Mutations in a minibinder against the ATP synthase epsilon chain

The target is the ATP synthase epsilon chain from Synechococcus sp.

Target sequence: MTLMVRVITPDRTVWDAPSEEVILPATSGQLGILTGHAPLLTAIGNGVMRVKADGKWLAIAVMGGFAEVENNEVTVLVNRAERGEKVDKAAAQALLDEASKVLNTSSDKQERLQAKLDQQRARALIQAAEMGSKTGS

Starting binder sequence: SLLEMLYQAFKRQYRKDPKDGIAVFREVMRLQAPFGGWTEEDIEKMLAEFEKRAKVDIAAEDNQ

In silico complex, binder last:
């Protein structure tokens, strides 16, 4: 028995494969899903989810959304997602640097809000890339 | 759209347990609020609209 795991953003499917285990950054805490898990609908925070597939852990950066678990299917619907091994770490660092610059120099509330969101996204991307490097680089 | 996908998941859960479906949707909307600029009032208005829509959709489906 395996889980079927899909990670979906508005514009694409980021992951769609059988998996042995999923660890989700739920707002209630880190949540592990195995086969036979009871039905569940939960909110997903900004952070890194992990998927065990083919005996290997993969990291996926996610930005806010939800997950539904039912009948050994895990559907993760989020605003943004990227697989750790596909992260351009230099681009993520540049995004982080630019967001930090805006936060240090801007007094515009909307500009600062966007920069904070960019900062959170960049950090999740870097973390996912580092986790992917540890497990399979 | 992500919002439509969220609504469909909300409706499935609302059919089983309305209180849990509402609670999870509120939490999800709070996580999305920085991206959309939504206030708590906006979230509660959207919750009411989702619930209103789900009641109608479920009733229509049950009458098939």
């Amino acid at each position: 028995m395996t889980l079927m795991v899909r990670v979906i953003t508005p514009d694409r499917t980021v992951w769609d494969a059988p998996s042995e285990e999923v660890i989700l950054p739920a707002t209630s805490g880190q949540l592990g899903i195995l086969t036979g898990h009871a039905p569940l609908l939960t909110a997903i925070g900004n952070g890194v989810m992990r998927v065990k597939a083919d005996g290997k852990w993969l990291a996926i950066a996610v930005m806010g959304g939800f997950a539904e678990v039912e009948n050994n299917e895990v559907t993760v619907l989020v605003n943004r997602a990227e697989r750790g091994e596909k992260v351009d770490k230099a681009a993520a660092q540049a995004l982080l640097d630019e967001a930090s610059k805006v936060l240090n120099t801007s007094s515009d509330k909307q500009e600062r809000l966007q920069a904070k969101l960019d900062q959170q996204r960049a950090r999740a991307l870097i973390q996912a890339a580092e986790m992917g490097s540890k497990t399979g680089s | 759209s992500l919002l439509e996908m969220l609504y469909q998941a909300f409706k499935r859960q609302y059919r089983k347990d309305p209180k849990d479906g509402i609670a999870v949707f509120r939490e999800v909307m709070r996580l999305q609020a920085p991206f959309g600029g939504w206030t708590e009032e906006d979230i509660e208005k959207m919750l009411a609209e989702f619930e209103k829509r789900a009641k109608v959709d479920i009733a229509a489906e049950d009458n098939q």

All structures and outcomes here are computed from models of the binding interface, and none is measured.

The first step applies Met5→Val/Leu31→Asn to the starting binder, which is the reference until a variant outscores it. The variant comes out behind in the prediction. In the reference, binder Met5 on helix 1 lies against target Ile8 and Leu77, and binder Leu31 on helix 2 against target Thr27 and Ala43. Valine is shorter and asparagine polar, so lost hydrophobic contact is plausible, but the variant cannot be placed reliably on the target.

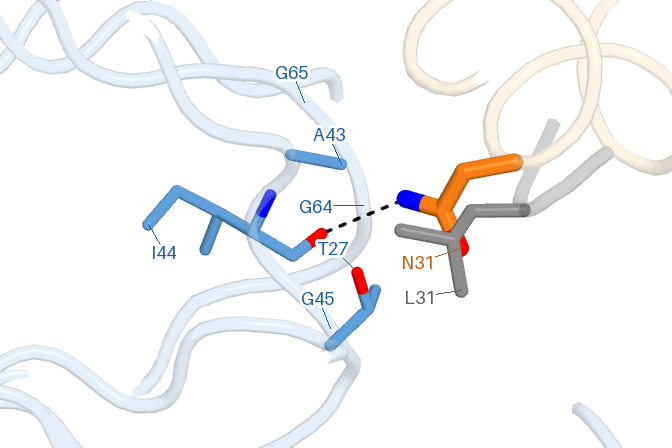
Binder Leu31→Asn near target Thr27, Ala43 and Gly64, with the old side chain gray, the new one orange and target residues blue. The close-ups each come from a single predicted structure, whose polar contacts are dashed; the text goes by what most predictions agree on, which may be fewer bonds.

The next step, Gln13→Trp/Val28→Arg, is predicted to weaken binding. Binder Gln13 originally rests on target Leu41, and binder Val28 on target Ala43 and Phe66. The new contacts are uncertain. A long, charged arginine seems poorly suited to valine's nonpolar site, though the bulk of tryptophan could also be responsible.

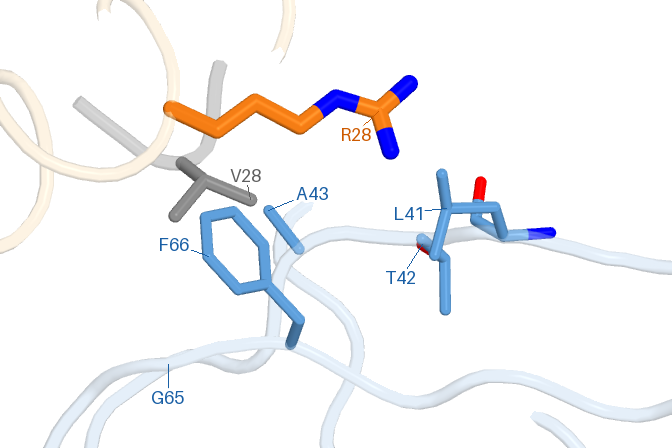
Binder Val28→Arg beside target Leu41, Ala43 and Phe66.

With Glu27→Tyr/Pro34→Ile, the binder scores below the reference. Its Glu27 hydrogen bonds to target Thr27 and also touches target Ala43, while its Pro34 meets target Leu117. Tyrosine may be unable to reproduce glutamate's hydrogen bond geometry, but without a dependable model of the complex, neither mutation can be singled out.

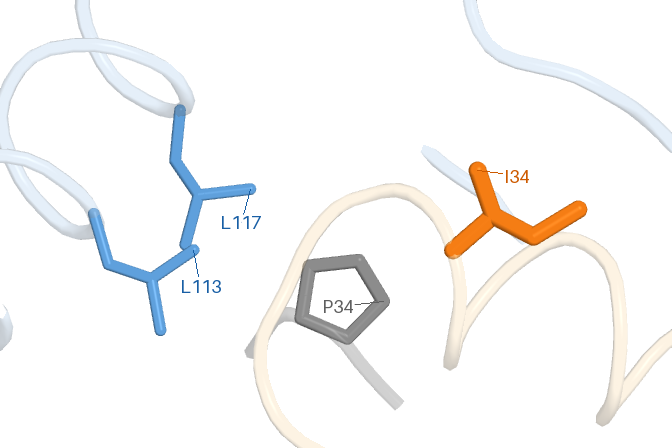
Binder Pro34→Ile, overlaid on the reference pose, with target Leu113 and Leu117.

Leu2→Met/Gln32→Phe leaves predicted binding essentially unchanged, and the reference stays. Binder Leu2 contacts target Leu77, and binder Gln32 hydrogen bonds to the target's Gly64 backbone and Asn79. A phenylalanine side chain cannot make those bonds, so they may be dispensable or offset by something else. The variant's position is too uncertain to tell.

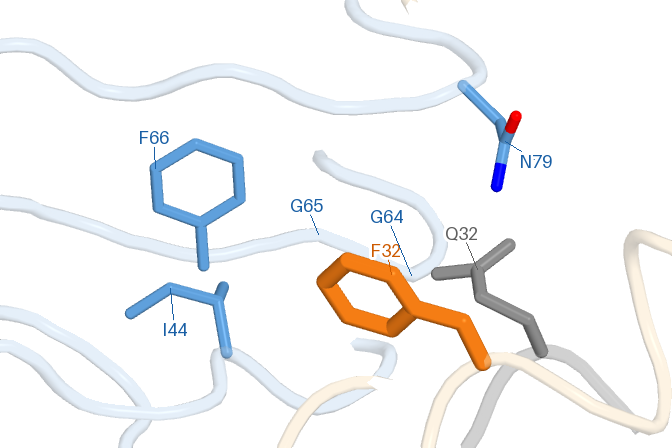
Binder Gln32→Phe among target Gly64, Gly65, Phe66 and Asn79.

The pair Leu31→Trp/Phe35→Asn is predicted to be deleterious. It enlarges the binder side chain facing target Thr27 and Ala43, and removes the ring that lies against target Met63 and Leu117. Crowding at the first site and lost nonpolar surface at the second are both reasonable guesses, although no clear binding mode emerges to check them.

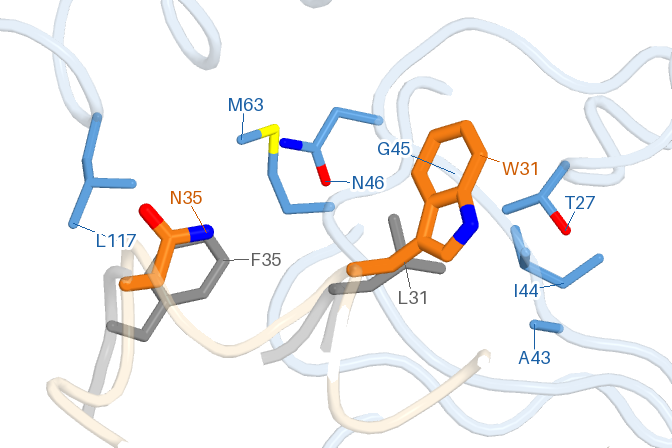
Binder Leu31→Trp/Phe35→Asn, overlaid on the reference pose, with target Thr27, Ala43, Met63 and Leu117.

Predicted binding is reduced by Val28→Ala/Phe35→Met. Alanine has less surface than valine to offer target Ala43 and Phe66, and methionine substitutes a flexible chain for the ring beside target Met63 and Leu117. Both replacements are nonpolar, which suggests that size and shape matter too, although their contacts remain unresolved.

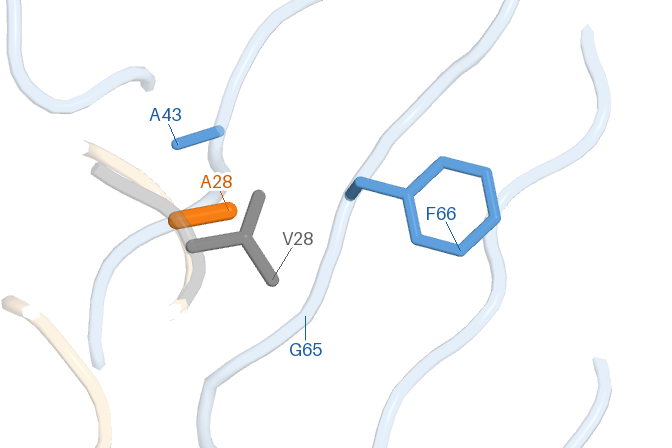
Binder Val28→Ala, overlaid on the reference pose, with target Ala43, Gly65 and Phe66.

Val24→Ile/Gln32→His comes out behind in the prediction. Binder Val24 sits against target Leu41 and Thr42, where isoleucine would need room for an extra carbon. Histidine can hydrogen bond, but its ring may not reach target Gly64 and Asn79 as glutamine does. The modelled complex is too doubtful to separate these possibilities.

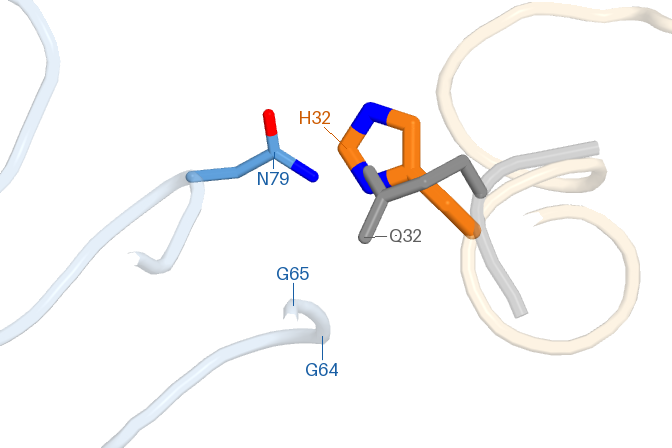
Binder Gln32→His, overlaid on the reference pose, with target Gly64, Gly65 and Asn79.

The following step, Glu27→Ile/Phe35→Ile, scores below the reference. Isoleucine can supply neither glutamate's hydrogen bond to target Thr27 nor phenylalanine's flat face against target Met63 and Leu117. It also branches close to the backbone, which restricts its fit in a helix. These are chemical inferences, since the variant has no trustworthy placement.

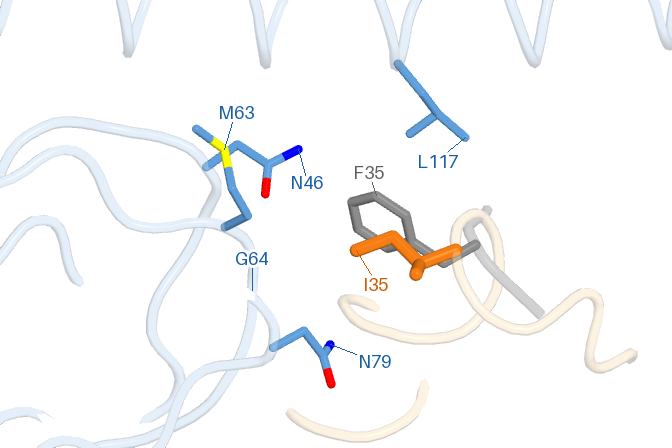
Binder Phe35→Ile near target Met63, Asn79 and Leu117.

Arg12→Gln/Phe35→Leu is predicted to weaken binding. Neutral glutamine cannot keep the salt bridge between binder Arg12 and target Glu68, and leucine removes the ring beside target Met63 and Leu117. The new contacts are again unknown. Every nonaromatic replacement at binder position 35 has scored lower, suggesting a preference for a ring, though each came with another mutation.

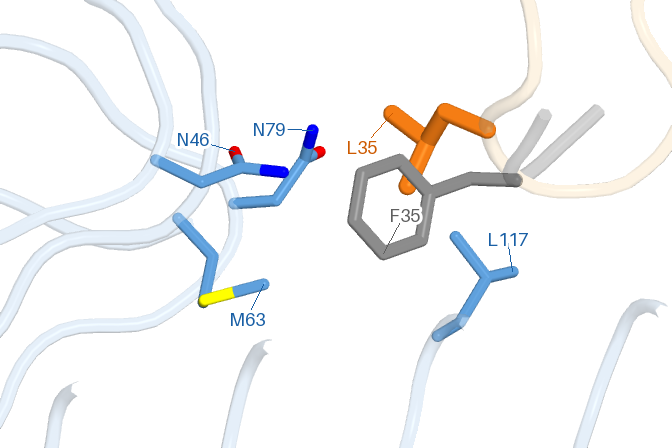
Binder Phe35→Leu, overlaid on the reference pose, with target Met63, Asn79 and Leu117.

Lys16→Arg/Phe25→Met comes out far ahead in the prediction and becomes the reference. Binder Lys16 forms a salt bridge with target Glu70, whereas arginine lies against Pro39 in a target loop. Binder Phe25 has no consistent target contact, and methionine only grazes target Leu41. Elsewhere, binder Leu31 loses contact with target Ala43. Arginine's broad, flat end may suit the proline ring, and methionine may help the binder's helices settle together, but these modest contact changes do not explain so large a gain.

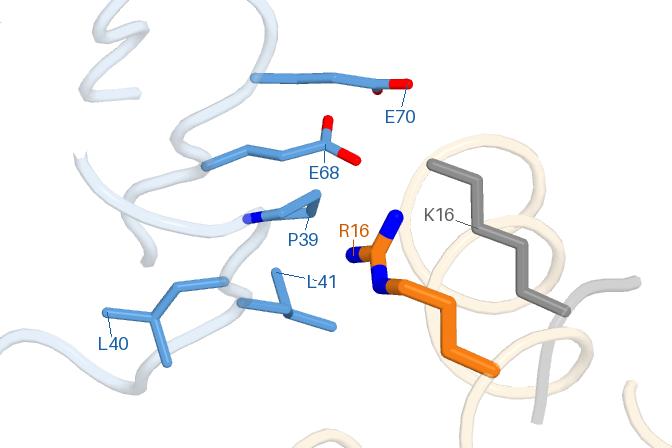
Binder Lys16→Arg with target Pro39, Leu41, Glu68 and Glu70.

On this background, Gln32→Phe/Phe35→Tyr is predicted to strengthen binding, and both mutations are carried forward. Binder position 32 exchanges a hydrogen bond to target Asn79 for packing against target Gly65, Leu77 and Asn79. Glycine has no side chain, so it plausibly leaves room for a ring. At binder position 35, contact shifts from target Met63 and Asn79 to Asn79 and Arg80, polar neighbors that may suit tyrosine.

Binder Leu31 also gains contact with target Gly64 and a backbone hydrogen bond to target Asn79, while binder Pro34 leaves target Leu117. Gln32→Phe was earlier part of a neutral pair, so its value may depend on the surrounding sequence, or tyrosine may supply the gain.

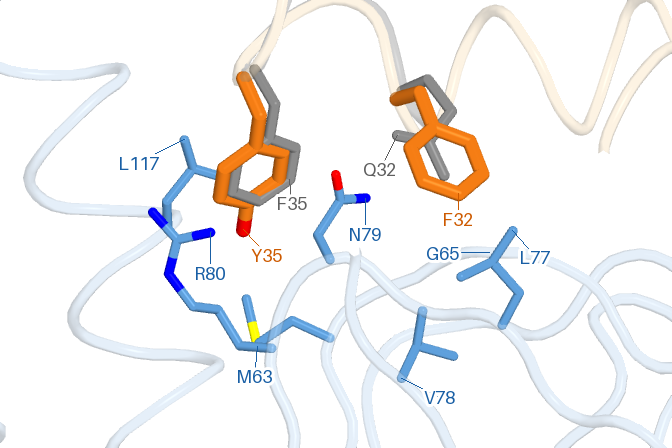
Binder Gln32→Phe/Phe35→Tyr with target Met63, Gly65, Leu77, Asn79 and Arg80.

Leu6→Met/Gly36→Asn scores above the reference and replaces it. Binder Leu6 packs against target Phe66, which methionine only brushes. Binder Gly36 has no lasting contact with the target, and asparagine just reaches target Asn79. Such faint contacts do not account for the improvement. An effect on the binder's own shape is possible, since asparagine allows less backbone freedom than glycine.

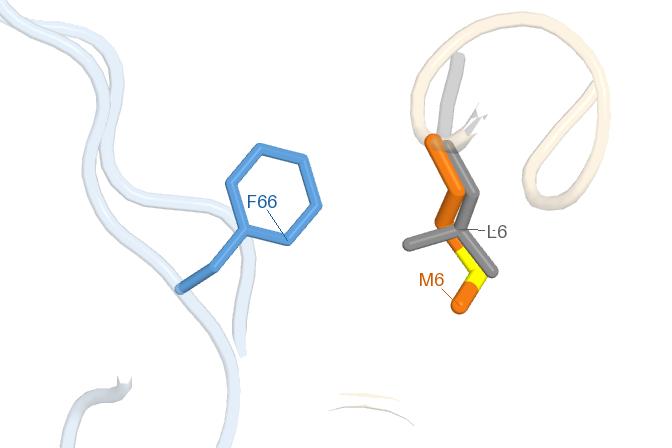
Binder Leu6→Met beside target Phe66.

The step Arg16→Lys/Phe32→Met is predicted to be deleterious. Lysine retains only a marginal contact with target Pro39. Methionine keeps target Gly65 and Asn79 but gives up Leu77 and Val78, both of which the ring reaches in the current reference. Helix 1 gains some packing, while binder Val24, Glu27 and Leu31 lose packing against target Thr42, Thr27 and Gly64, respectively. Helix 2 may therefore sit less snugly.

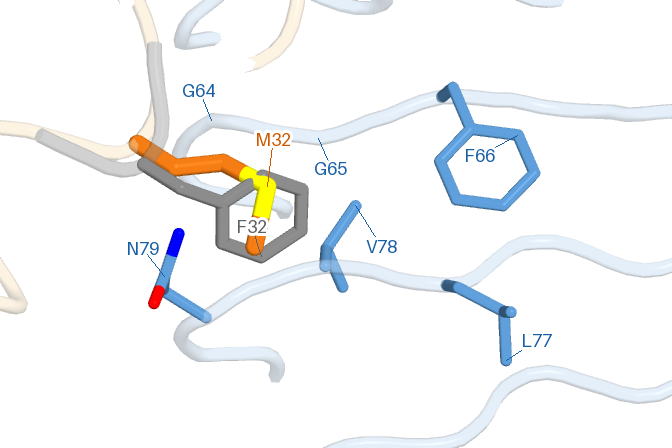
Binder Phe32→Met with target Gly65, Leu77, Val78 and Asn79.

Met6→Val/Leu31→Gln is predicted to be neutral and is not retained. Valine, like methionine, only skims target Phe66. Glutamine preserves leucine's contact with target Gly64 and its backbone hydrogen bond to target Asn79, and adds packing against target Thr27 and Ile44. Other packing gains may be balanced by losses, which include the salt bridge from binder Arg12 to target Glu70 and the hydrogen bond from binder Glu27 to target Thr27.

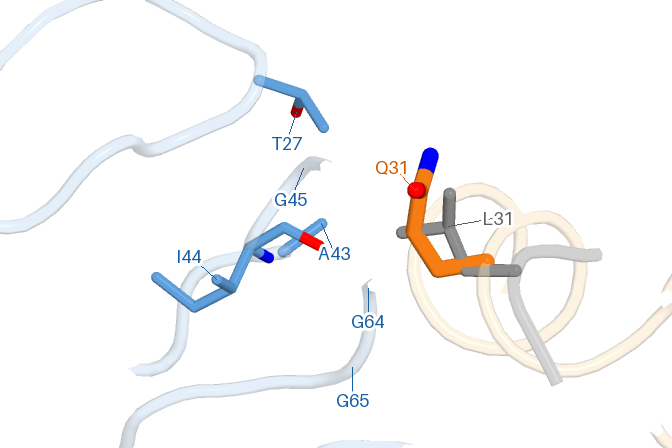
Binder Leu31→Gln near target Thr27, Ile44 and Gly64.

With Ala9→Pro/Arg12→Pro, predicted binding is greatly reduced. Binder position 9 still touches target Phe66, but position 12 loses its salt bridges to target Glu68 and Glu70. Despite some new packing elsewhere, binder Arg16 parts from target Pro39, and binder Val24 from target Leu41 and Thr42. Proline lacks the backbone amide hydrogen that a helix uses for hydrogen bonding, so distortion of helix 1 probably compounds the loss of charge.

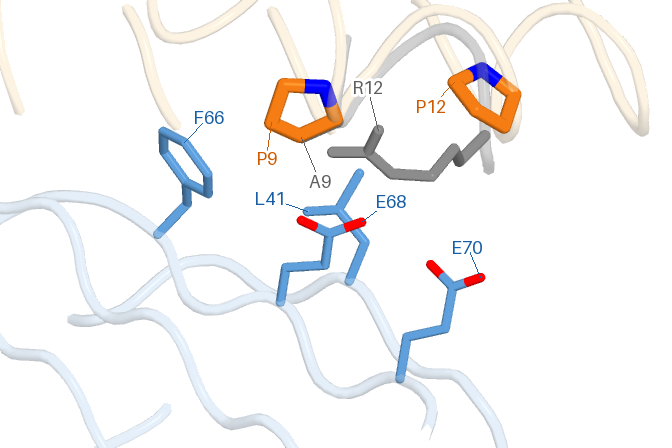
Binder Ala9→Pro/Arg12→Pro with target Leu41, Phe66, Glu68 and Glu70.

Gln13→Ile/Phe32→Tyr scores far below the reference. Isoleucine touches target Leu41, as glutamine does. Tyrosine keeps target Gly65 and Asn79, adds Phe66 and hydrogen bonds to the Leu77 backbone, but loses phenylalanine's packing against target Leu77 and Val78. Binder Leu31 shifts from target Gly64 to Ala43, and binder Arg12 loses its bridge to target Glu70. Accommodating the hydroxyl may displace the binder, though isoleucine could share the blame. A new hydrogen bond does not guarantee a better interface.

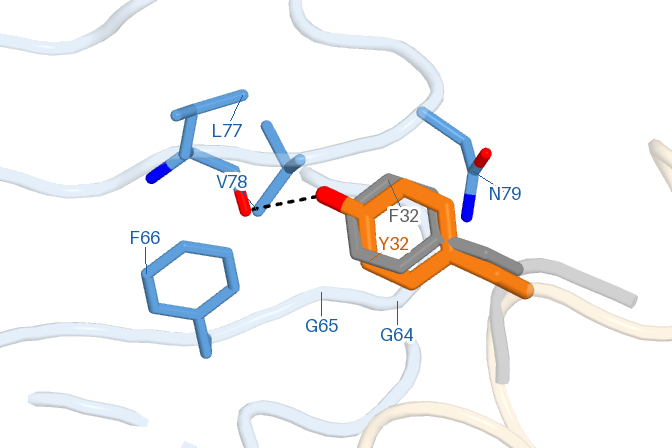
Binder Phe32→Tyr among target Gly65, Phe66, Leu77, Val78 and Asn79.

Arg12→Lys/Gln13→Phe comes out behind in the prediction. Lysine maintains the salt bridges to target Glu68 and Glu70, but not arginine's packing against Glu68. Phenylalanine extends from target Leu41 to Pro39, Leu40 and Glu68. The wider contact brings no net benefit, perhaps because the ring screens a charged glutamate from water, or because arginine's shape matters alongside its charge.

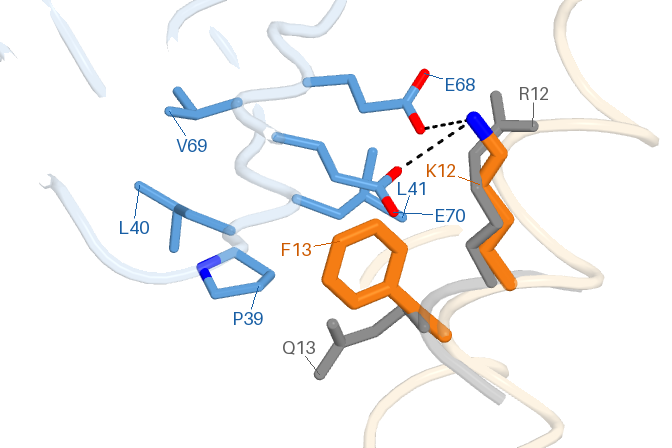
Binder Arg12→Lys/Gln13→Phe with target Pro39, Leu40, Leu41, Glu68 and Glu70.

After Met5→Ile/Ala48→Lys, predicted binding is about the same, so the reference stands. Isoleucine takes over methionine's contact with target Leu77, suggesting that either hydrophobic side chain serves. Binder position 48, on helix 3, makes no persistent target contact as alanine or lysine, consistent with its apparent tolerance of a charge.

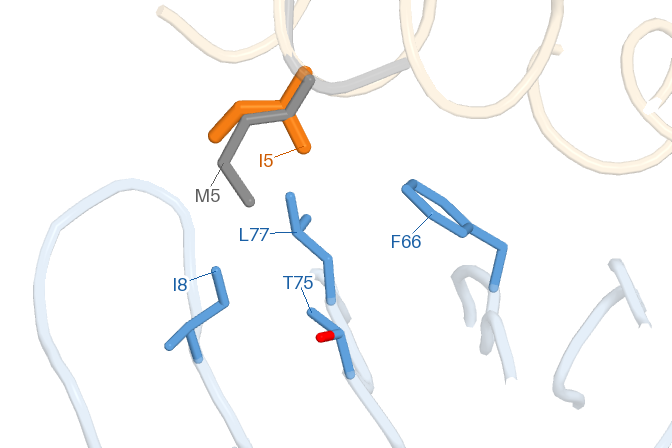
Binder Met5→Ile near target Ile8, Phe66, Thr75 and Leu77.

Phe32→Glu/Tyr35→Phe is predicted to weaken binding. Glutamate hydrogen bonds to target Asn79 but forfeits the ring's packing on target Gly65 and Leu77 through Asn79. Phenylalanine at binder position 35 keeps target Asn79 and Arg80 and adds Met63. Binder Met6 gains packing on target Phe66, but binder Leu2 leaves target Leu77, and binder Leu31 loses its backbone bond to target Asn79. Placing a charge on a largely nonpolar patch seems the likelier cause.

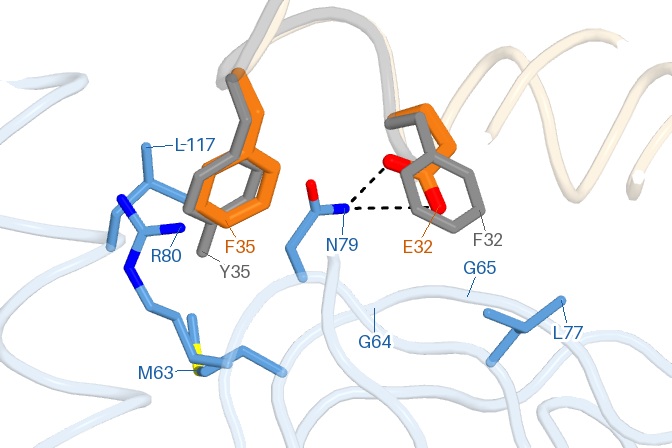
Binder Phe32→Glu/Tyr35→Phe with target Met63, Gly65, Leu77, Asn79 and Arg80.

The best design in the series carries Leu6→Met/Lys16→Arg/Phe25→Met/Gln32→Phe/Phe35→Tyr/Gly36→Asn. It scores far above the starting binder, and its interface is predicted with confidence.

Final binder sequence: SLLEMMYQAFKRQYRRDPKDGIAVMREVMRLFAPYNGWTEEDIEKMLAEFEKRAKVDIAAEDNQ

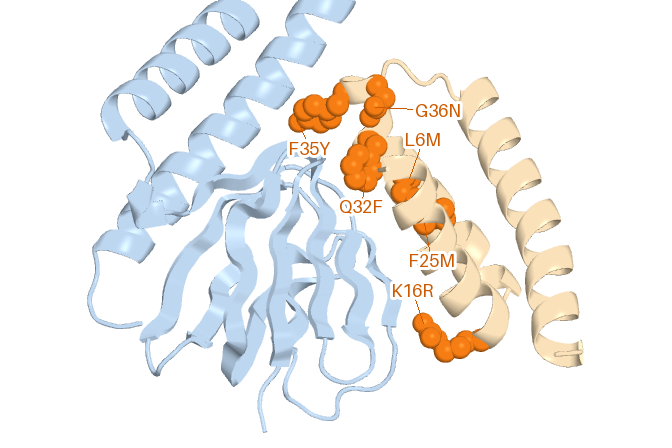
The whole final complex, with the target pale blue, the binder pale orange and side chains that differ from the start as orange spheres.

The predictions favor a binder that lays helices 1 and 2 across the target's strands and adjoining loops. On helix 1, they favor Arg12 facing target Glu68 and Glu70, Gln13 against target Leu41, and Arg16 against target Pro39. Nonpolar side chains at binder positions 2 and 5 cover target Leu77, and the binder's small Ala9 meets target Phe66.

On helix 2, the favored arrangement has Val24 on target Leu41 and Thr42, binder Val28 on target Ala43 and Phe66, and binder Glu27 hydrogen bonded to target Thr27. Leucine or glutamine at binder position 31 keeps a backbone bond to target Asn79. Binder Phe32 spreads over target Gly65 and Leu77 through Asn79, with binder Tyr35 beside target Asn79 and Arg80. The binder's Met6, Met25 and Asn36 accompany predicted gains but make little contact.

The predictions argue against prolines within helix 1, large hydrophobic replacements for binder Gln13, arginine or alanine at position 28, and nonaromatic residues at position 35. They also disfavor exchanging binder Phe32 for methionine, glutamate or even tyrosine. Because every mutation comes paired with another, these preferences are firmer for the combinations than for any single residue.